# Side-chain preferences of a minibinder against a putative pre-16S rRNA nuclease

The starting design is a 90-residue helical minibinder that lays its first and fourth helices against the putative pre-16S rRNA nuclease of *Francisella tularensis* subsp. *holarctica*. All structures and binding outcomes described here are computed, with no measured affinities behind them.

Target sequence: MFQSLIAIDYGKARIGIASGQMITKTATPIGTVEAYDGVPNWIELDKIIKRWNPSDIIIGLPLDTQNFETDITKSAKDFAKEVQQRYQRKVHLINEAYSTREARWRLEEVKSKKVSHIKVDALAACVILETWMSEN

Starting design: MTEREREEQEVTEALYFSAFQAEKLVERGDRPELGAAVKEAMGGLSPAETLEKLRAKEEEARAAGKTNEEILEIAREFDRKVRAAVAAAQ

Helix 1 crosses the target's strands, running from target Phe2 toward target Ile30 and Trp52. Helix 4 follows the target's Ile23–Pro29 segment and forms a salt bridge with target Glu130. Each candidate is made from, and compared with, the current lead, initially the starting design. Residues belong to the binder unless assigned to the target.

## Leu25Pro

Leu25, in helix 1, rests against target Ile30 and Trp52. With proline here, predicted binding is far weaker. No reliable pose emerges, plausibly because proline both distorts the helix and removes a hydrophobic contact.

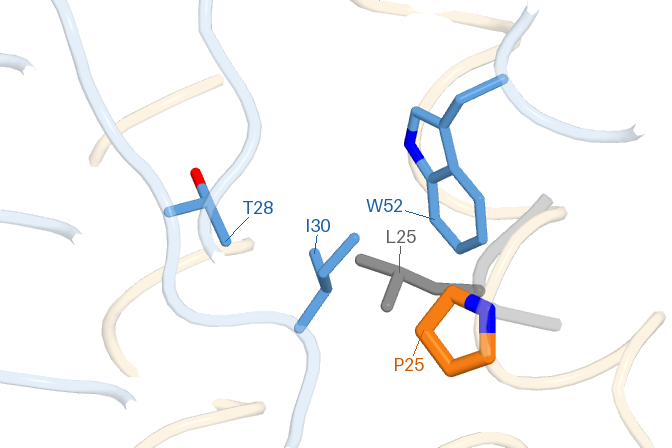
Leu25Pro overlaid on the earlier pose, with the old side chain in gray, the new one in orange, and target Thr28, Ile30 and Trp52 in blue. Throughout, dashed lines are the polar contacts of just the one model drawn; the text goes by what most predictions agree on, which may be fewer bonds.

## Leu25His

Histidine replaces the same leucine beside target Ile30 and Trp52. The calculation disfavors it, and the binder's placement is uncertain. Taken with the proline result, this suggests that the patch prefers a nonpolar residue compatible with a helix.

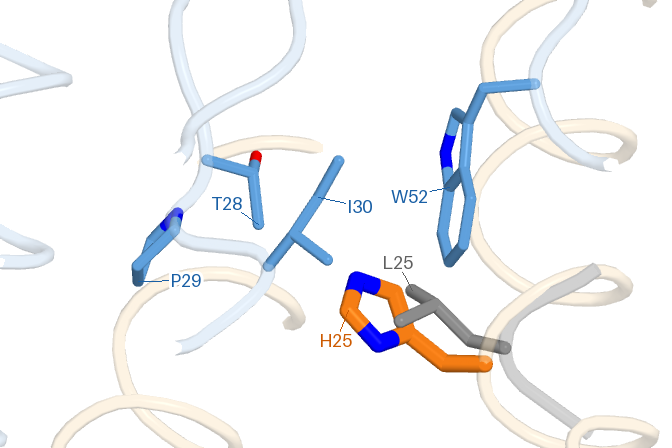
Leu25His beside target Thr28, Pro29, Ile30 and Trp52.

## Asp30Leu

Asp30, a loop residue close to the like charge of target Glu44, becomes leucine. The mutation is predicted to diminish binding sharply. Without a dependable pose, contacts cannot explain the loss, though aspartate may support the loop's shape in a way that outweighs any repulsion.

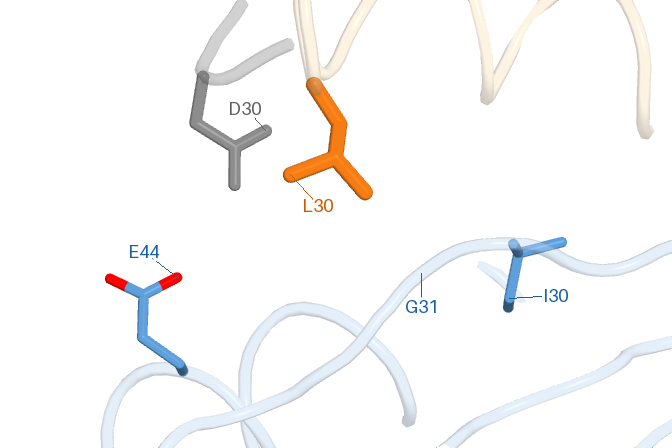
Asp30Leu overlaid on the earlier pose, near target Ile30, Gly31 and Glu44.

## Arg76Glu

This candidate reverses the charge of Arg76, which lies in helix 4 against target Thr24. The change is expected to hurt greatly, so the starting design remains the lead. The complex is not modelled with confidence; glutamate may lack the reach of arginine or repel nearby binder Asp79.

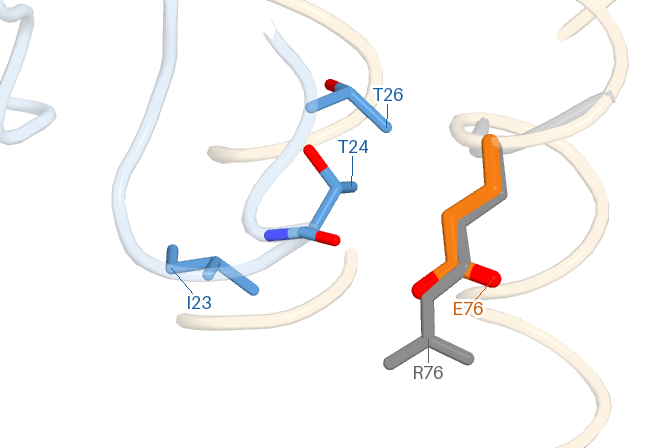
Arg76Glu overlaid on the earlier pose, near target Ile23, Thr24 and Thr26.

## Tyr16Glu

Glutamate replaces Tyr16, a helix 1 residue that touches target Phe2. Predicted binding is much stronger, and this candidate becomes the current lead. Glu16 touches the same phenylalanine, so the contacts leave the gain unexplained, although an aromatic ring appears unnecessary here.

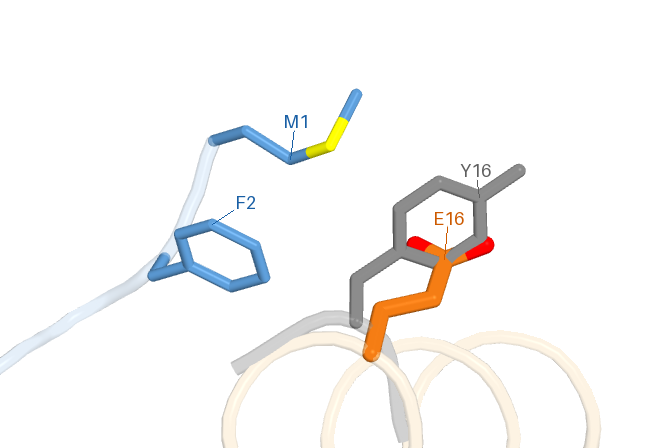
Tyr16Glu beside target Met1 and Phe2.

## Ala87Leu

Ala87, in helix 4, only grazes target Lys111 and Lys119. Leucine is predicted to boost binding and joins Glu16 in the lead. It reaches target Pro29, probably burying more nonpolar surface. Elsewhere, Glu13 gains packing and a hydrogen bond to the backbone of target Met1, while Arg83 loses contact with target Cys126.

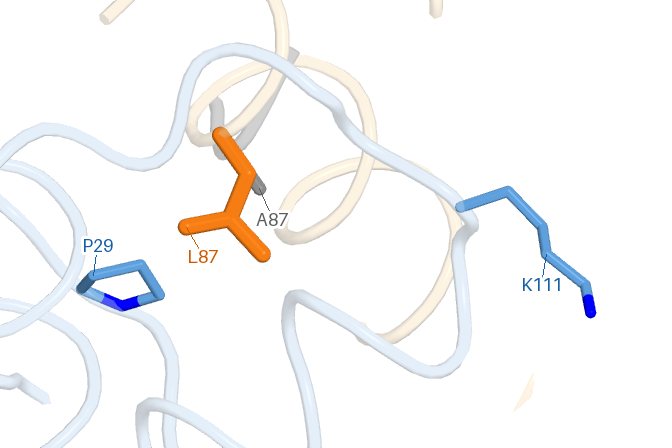
Ala87Leu with target Pro29 and Lys111.

## Phe20Met

Methionine takes the place of Phe20, whose ring extends from helix 1 to target Phe2 and Trp52. Predicted binding is essentially unchanged, and the lead keeps phenylalanine. Met20 finds no lasting partner and several other packing contacts lapse. New hydrogen bonds from Lys24 and Arg76 to the backbones of target Arg51 and Thr24, respectively, may compensate.

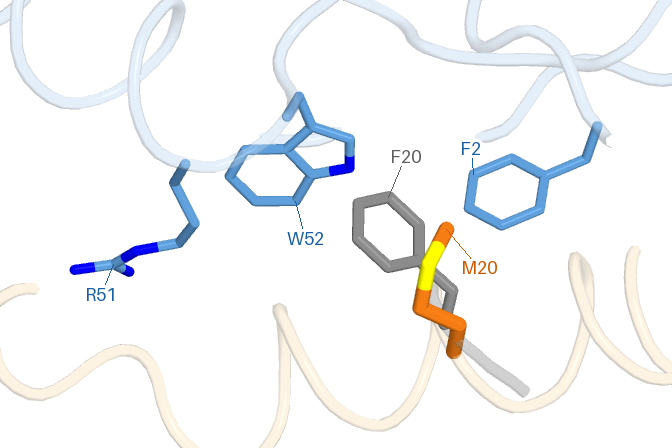
Phe20Met with target Phe2, Arg51 and Trp52.

## Ala14Glu/Val86Asp

Ala14, in helix 1, makes a backbone hydrogen bond with target Gln21 and touches target Ile23, while Val86, in helix 4, meets target Pro29. Making both acidic is strongly disfavored by the calculation, and no trustworthy pose results. Charge may be costly at these close, largely nonpolar contacts, but neither mutation can be blamed individually.

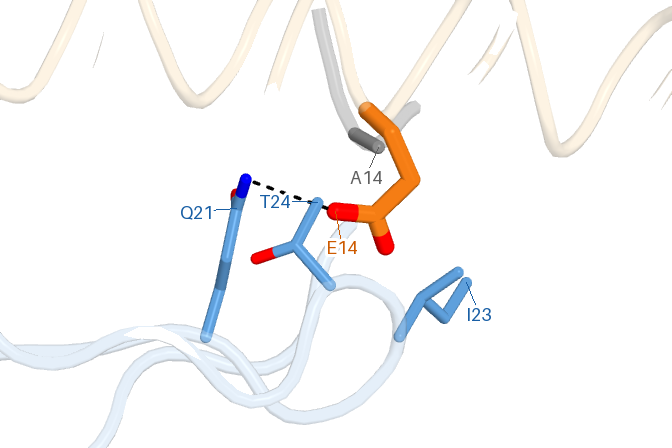
Ala14Glu near target Gln21, Ile23 and Thr24.

## Phe20Leu

Leucine now replaces the Phe20 ring that contacts target Phe2 and Trp52. The calculation is largely indifferent, and the lead stands. Like methionine, leucine holds no steady contact, and some packing is lost elsewhere as Lys24 and Arg76 gain hydrogen bonds to target Arg51 and Thr24. The ring therefore seems dispensable in this background.

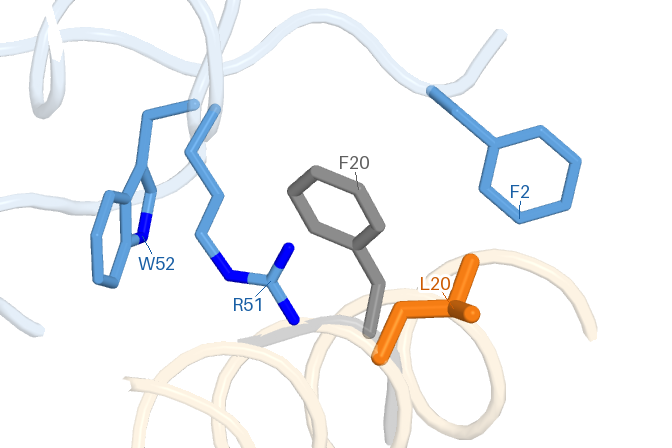
Phe20Leu with target Phe2, Arg51 and Trp52.

## Phe17Thr/Val82Asn

Phe17, in helix 1, covers target Phe2, Ser4, Gly20 and Gln21, whereas Val82, in helix 4, merely brushes target Thr28. Substituting threonine and asparagine is expected to make little difference, and the pair is not retained.

Thr17 still reaches target Phe2 and Gln21, and Asn82 has no stable partner. Binder Gln21 leaves target Thr28 and hydrogen-bonds to target Ser4 and the backbone of target Gly20, while Asp79 bonds to target Thr24. These polar contacts may offset the lost packing.

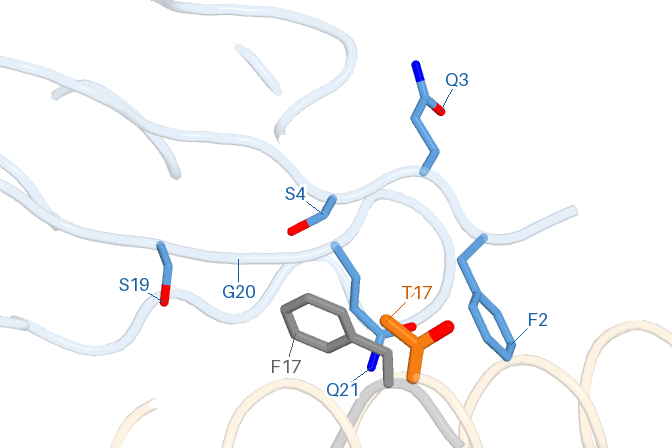
Phe17Thr among target Phe2, Ser4, Gly20 and Gln21.

## Lys24Tyr/Arg28Gln

Lys24, in helix 1, leans on target Trp52, and Arg28, in the following loop, hydrogen-bonds to the backbone of target Ile30. Their replacement by tyrosine and glutamine is favored by the calculation, and both mutations are carried forward.

Tyr24 spreads across target Ile30, Arg51 and Trp52, while Gln28 makes no persistent contact. Phe17 also reaches target Trp52, and Glu10 leaves target Ile23 to take over from Glu13 at target Met1. Broader aromatic packing is a plausible cause, as is less positive charge near target Arg51, but the two mutations' effects cannot be separated.

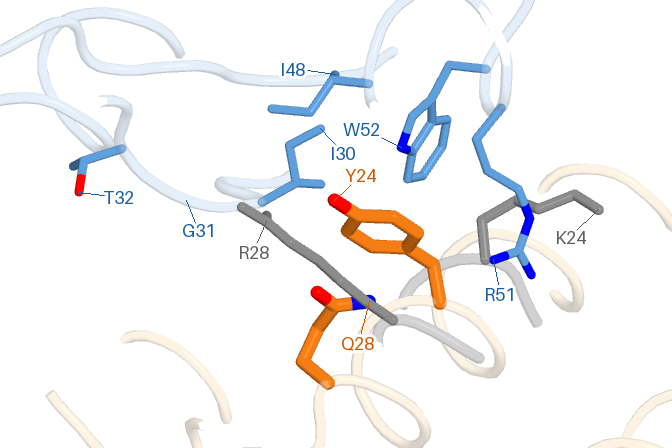
Lys24Tyr/Arg28Gln near target Ile30, Ile48, Arg51 and Trp52.

## Phe17Arg/Tyr24Asn

Arginine and asparagine replace two helix 1 rings: Phe17, which contacts target Phe2, Ser4, Gly20, Gln21 and Trp52, and Tyr24, which contacts target Ile30, Arg51 and Trp52. Predicted binding is weaker.

Arg17 touches target Phe2, Gln3 and Gln21, hydrogen-bonding to the last. Asn24 stays against target Arg51 and Trp52 and bonds to the former's backbone, but misses target Ile30. The new hydrogen bonds may not repay the lost aromatic packing, though each mutation's share is unknown.

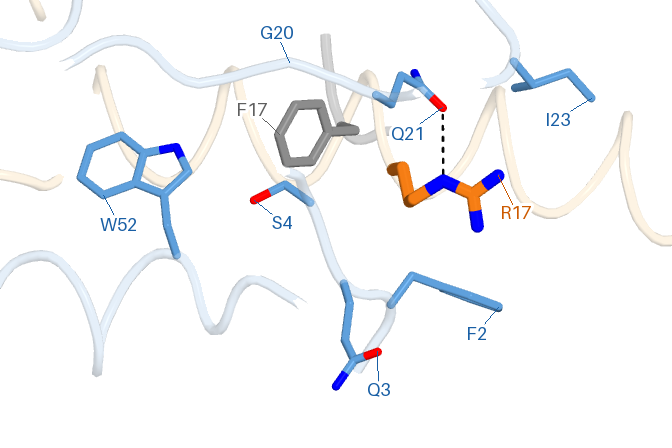
Phe17Arg among target Phe2, Gln3, Gln21 and Trp52.

## Gln21Phe

Binder Gln21, in helix 1, hydrogen-bonds to target Ser19 and touches target Trp52. Phenylalanine here is predicted to diminish binding severely. The ring contacts target Ser19, Thr28, Ile30 and Trp52 but cannot keep the hydrogen bond. Asp79 also loses its bond to target Gln21, and Glu10 its hold on target Met1. Covering a serine hydroxyl without supplying a partner probably costs more than the added packing returns.

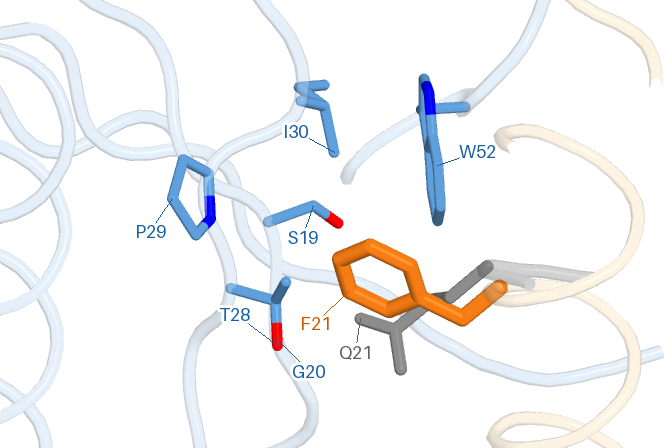
Gln21Phe among target Ser19, Thr28, Ile30 and Trp52.

## Glu10Ile

Glu10, in helix 1, lies against target Met1 and hydrogen-bonds to its backbone. Isoleucine leaves predicted binding about level and is not adopted. It settles on target Ile23 instead, perhaps balancing the lost contacts, which include those of Glu13 with target Phe2 and Asp79 with target Gln21.

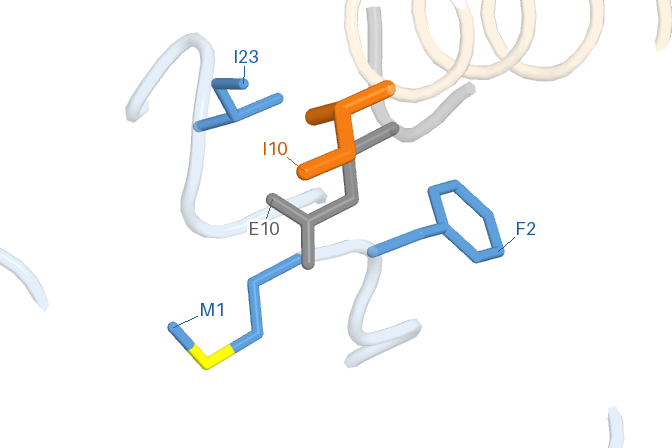
Glu10Ile with target Met1, Phe2 and Ile23.

## Ala88Gln

Ala88, in helix 4, has no consistent contact with the target. Glutamine is expected neither to help nor to hurt, and the lead keeps alanine. Gln88 is equally unengaged, which suggests that this position lies outside the working interface.

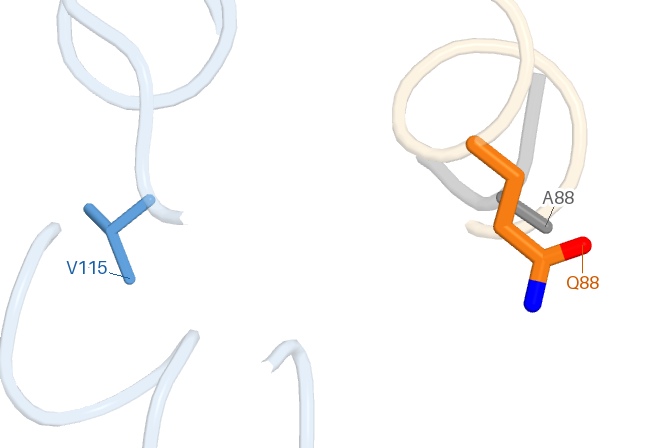
Ala88Gln with target Val115.

## Glu10Gln

Glutamine removes the charge from Glu10, the partner of target Met1. Predicted binding is again similar, and glutamate stays. Gln10 only skims target Ile23, so, as with isoleucine, the contact with target Met1 appears to contribute little.

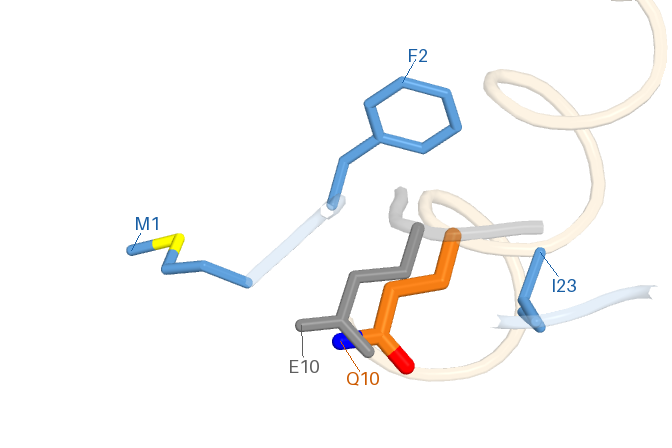
Glu10Gln with target Met1, Phe2 and Ile23.

## Tyr16Glu/Lys24Tyr/Arg28Gln/Ala87Leu

The best design of the series carries these four mutations. Its interface is confidently modelled, and its predicted binding is far stronger than that of the starting design.

Final design: MTEREREEQEVTEALEFSAFQAEYLVEQGDRPELGAAVKEAMGGLSPAETLEKLRAKEEEARAAGKTNEEILEIAREFDRKVRAAVLAAQ

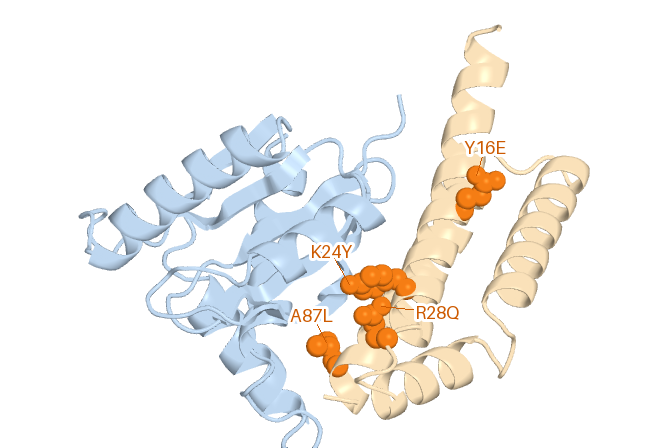
The final complex, with the target in pale blue, the binder in pale orange and the side chains that differ from the start as orange spheres.

Along helix 1, the predictions favor hydrophobic packing around a polar center. Phe17, Tyr24 and Leu25 together cover target Phe2, Ile30 and Trp52, while binder Gln21 and Ser18 hydrogen-bond to target Ser19 and target Gln21, respectively. Tyr24 is favored in combination with Gln28, and glutamate is much preferred to tyrosine at position 16.

Along helix 4, the favored design uses Arg76, Asp79 and Arg83 to hydrogen-bond with the target's Thr24–Ala27 stretch, with Arg83 also pairing with target Glu130. Nonpolar side chains suit the end of this helix, where Val86 meets target Pro29 and Leu87, in the final model, meets target Leu123.

Binder positions 10, 20 and 88 tolerate the substitutions tried, and Phe17Thr/Val82Asn is also roughly neutral. The predictions argue against proline or histidine at 25, phenylalanine at 21, leucine at 30 and glutamate at 76, as well as paired acids at 14 and 86 and the combination of Arg17 with Asn24.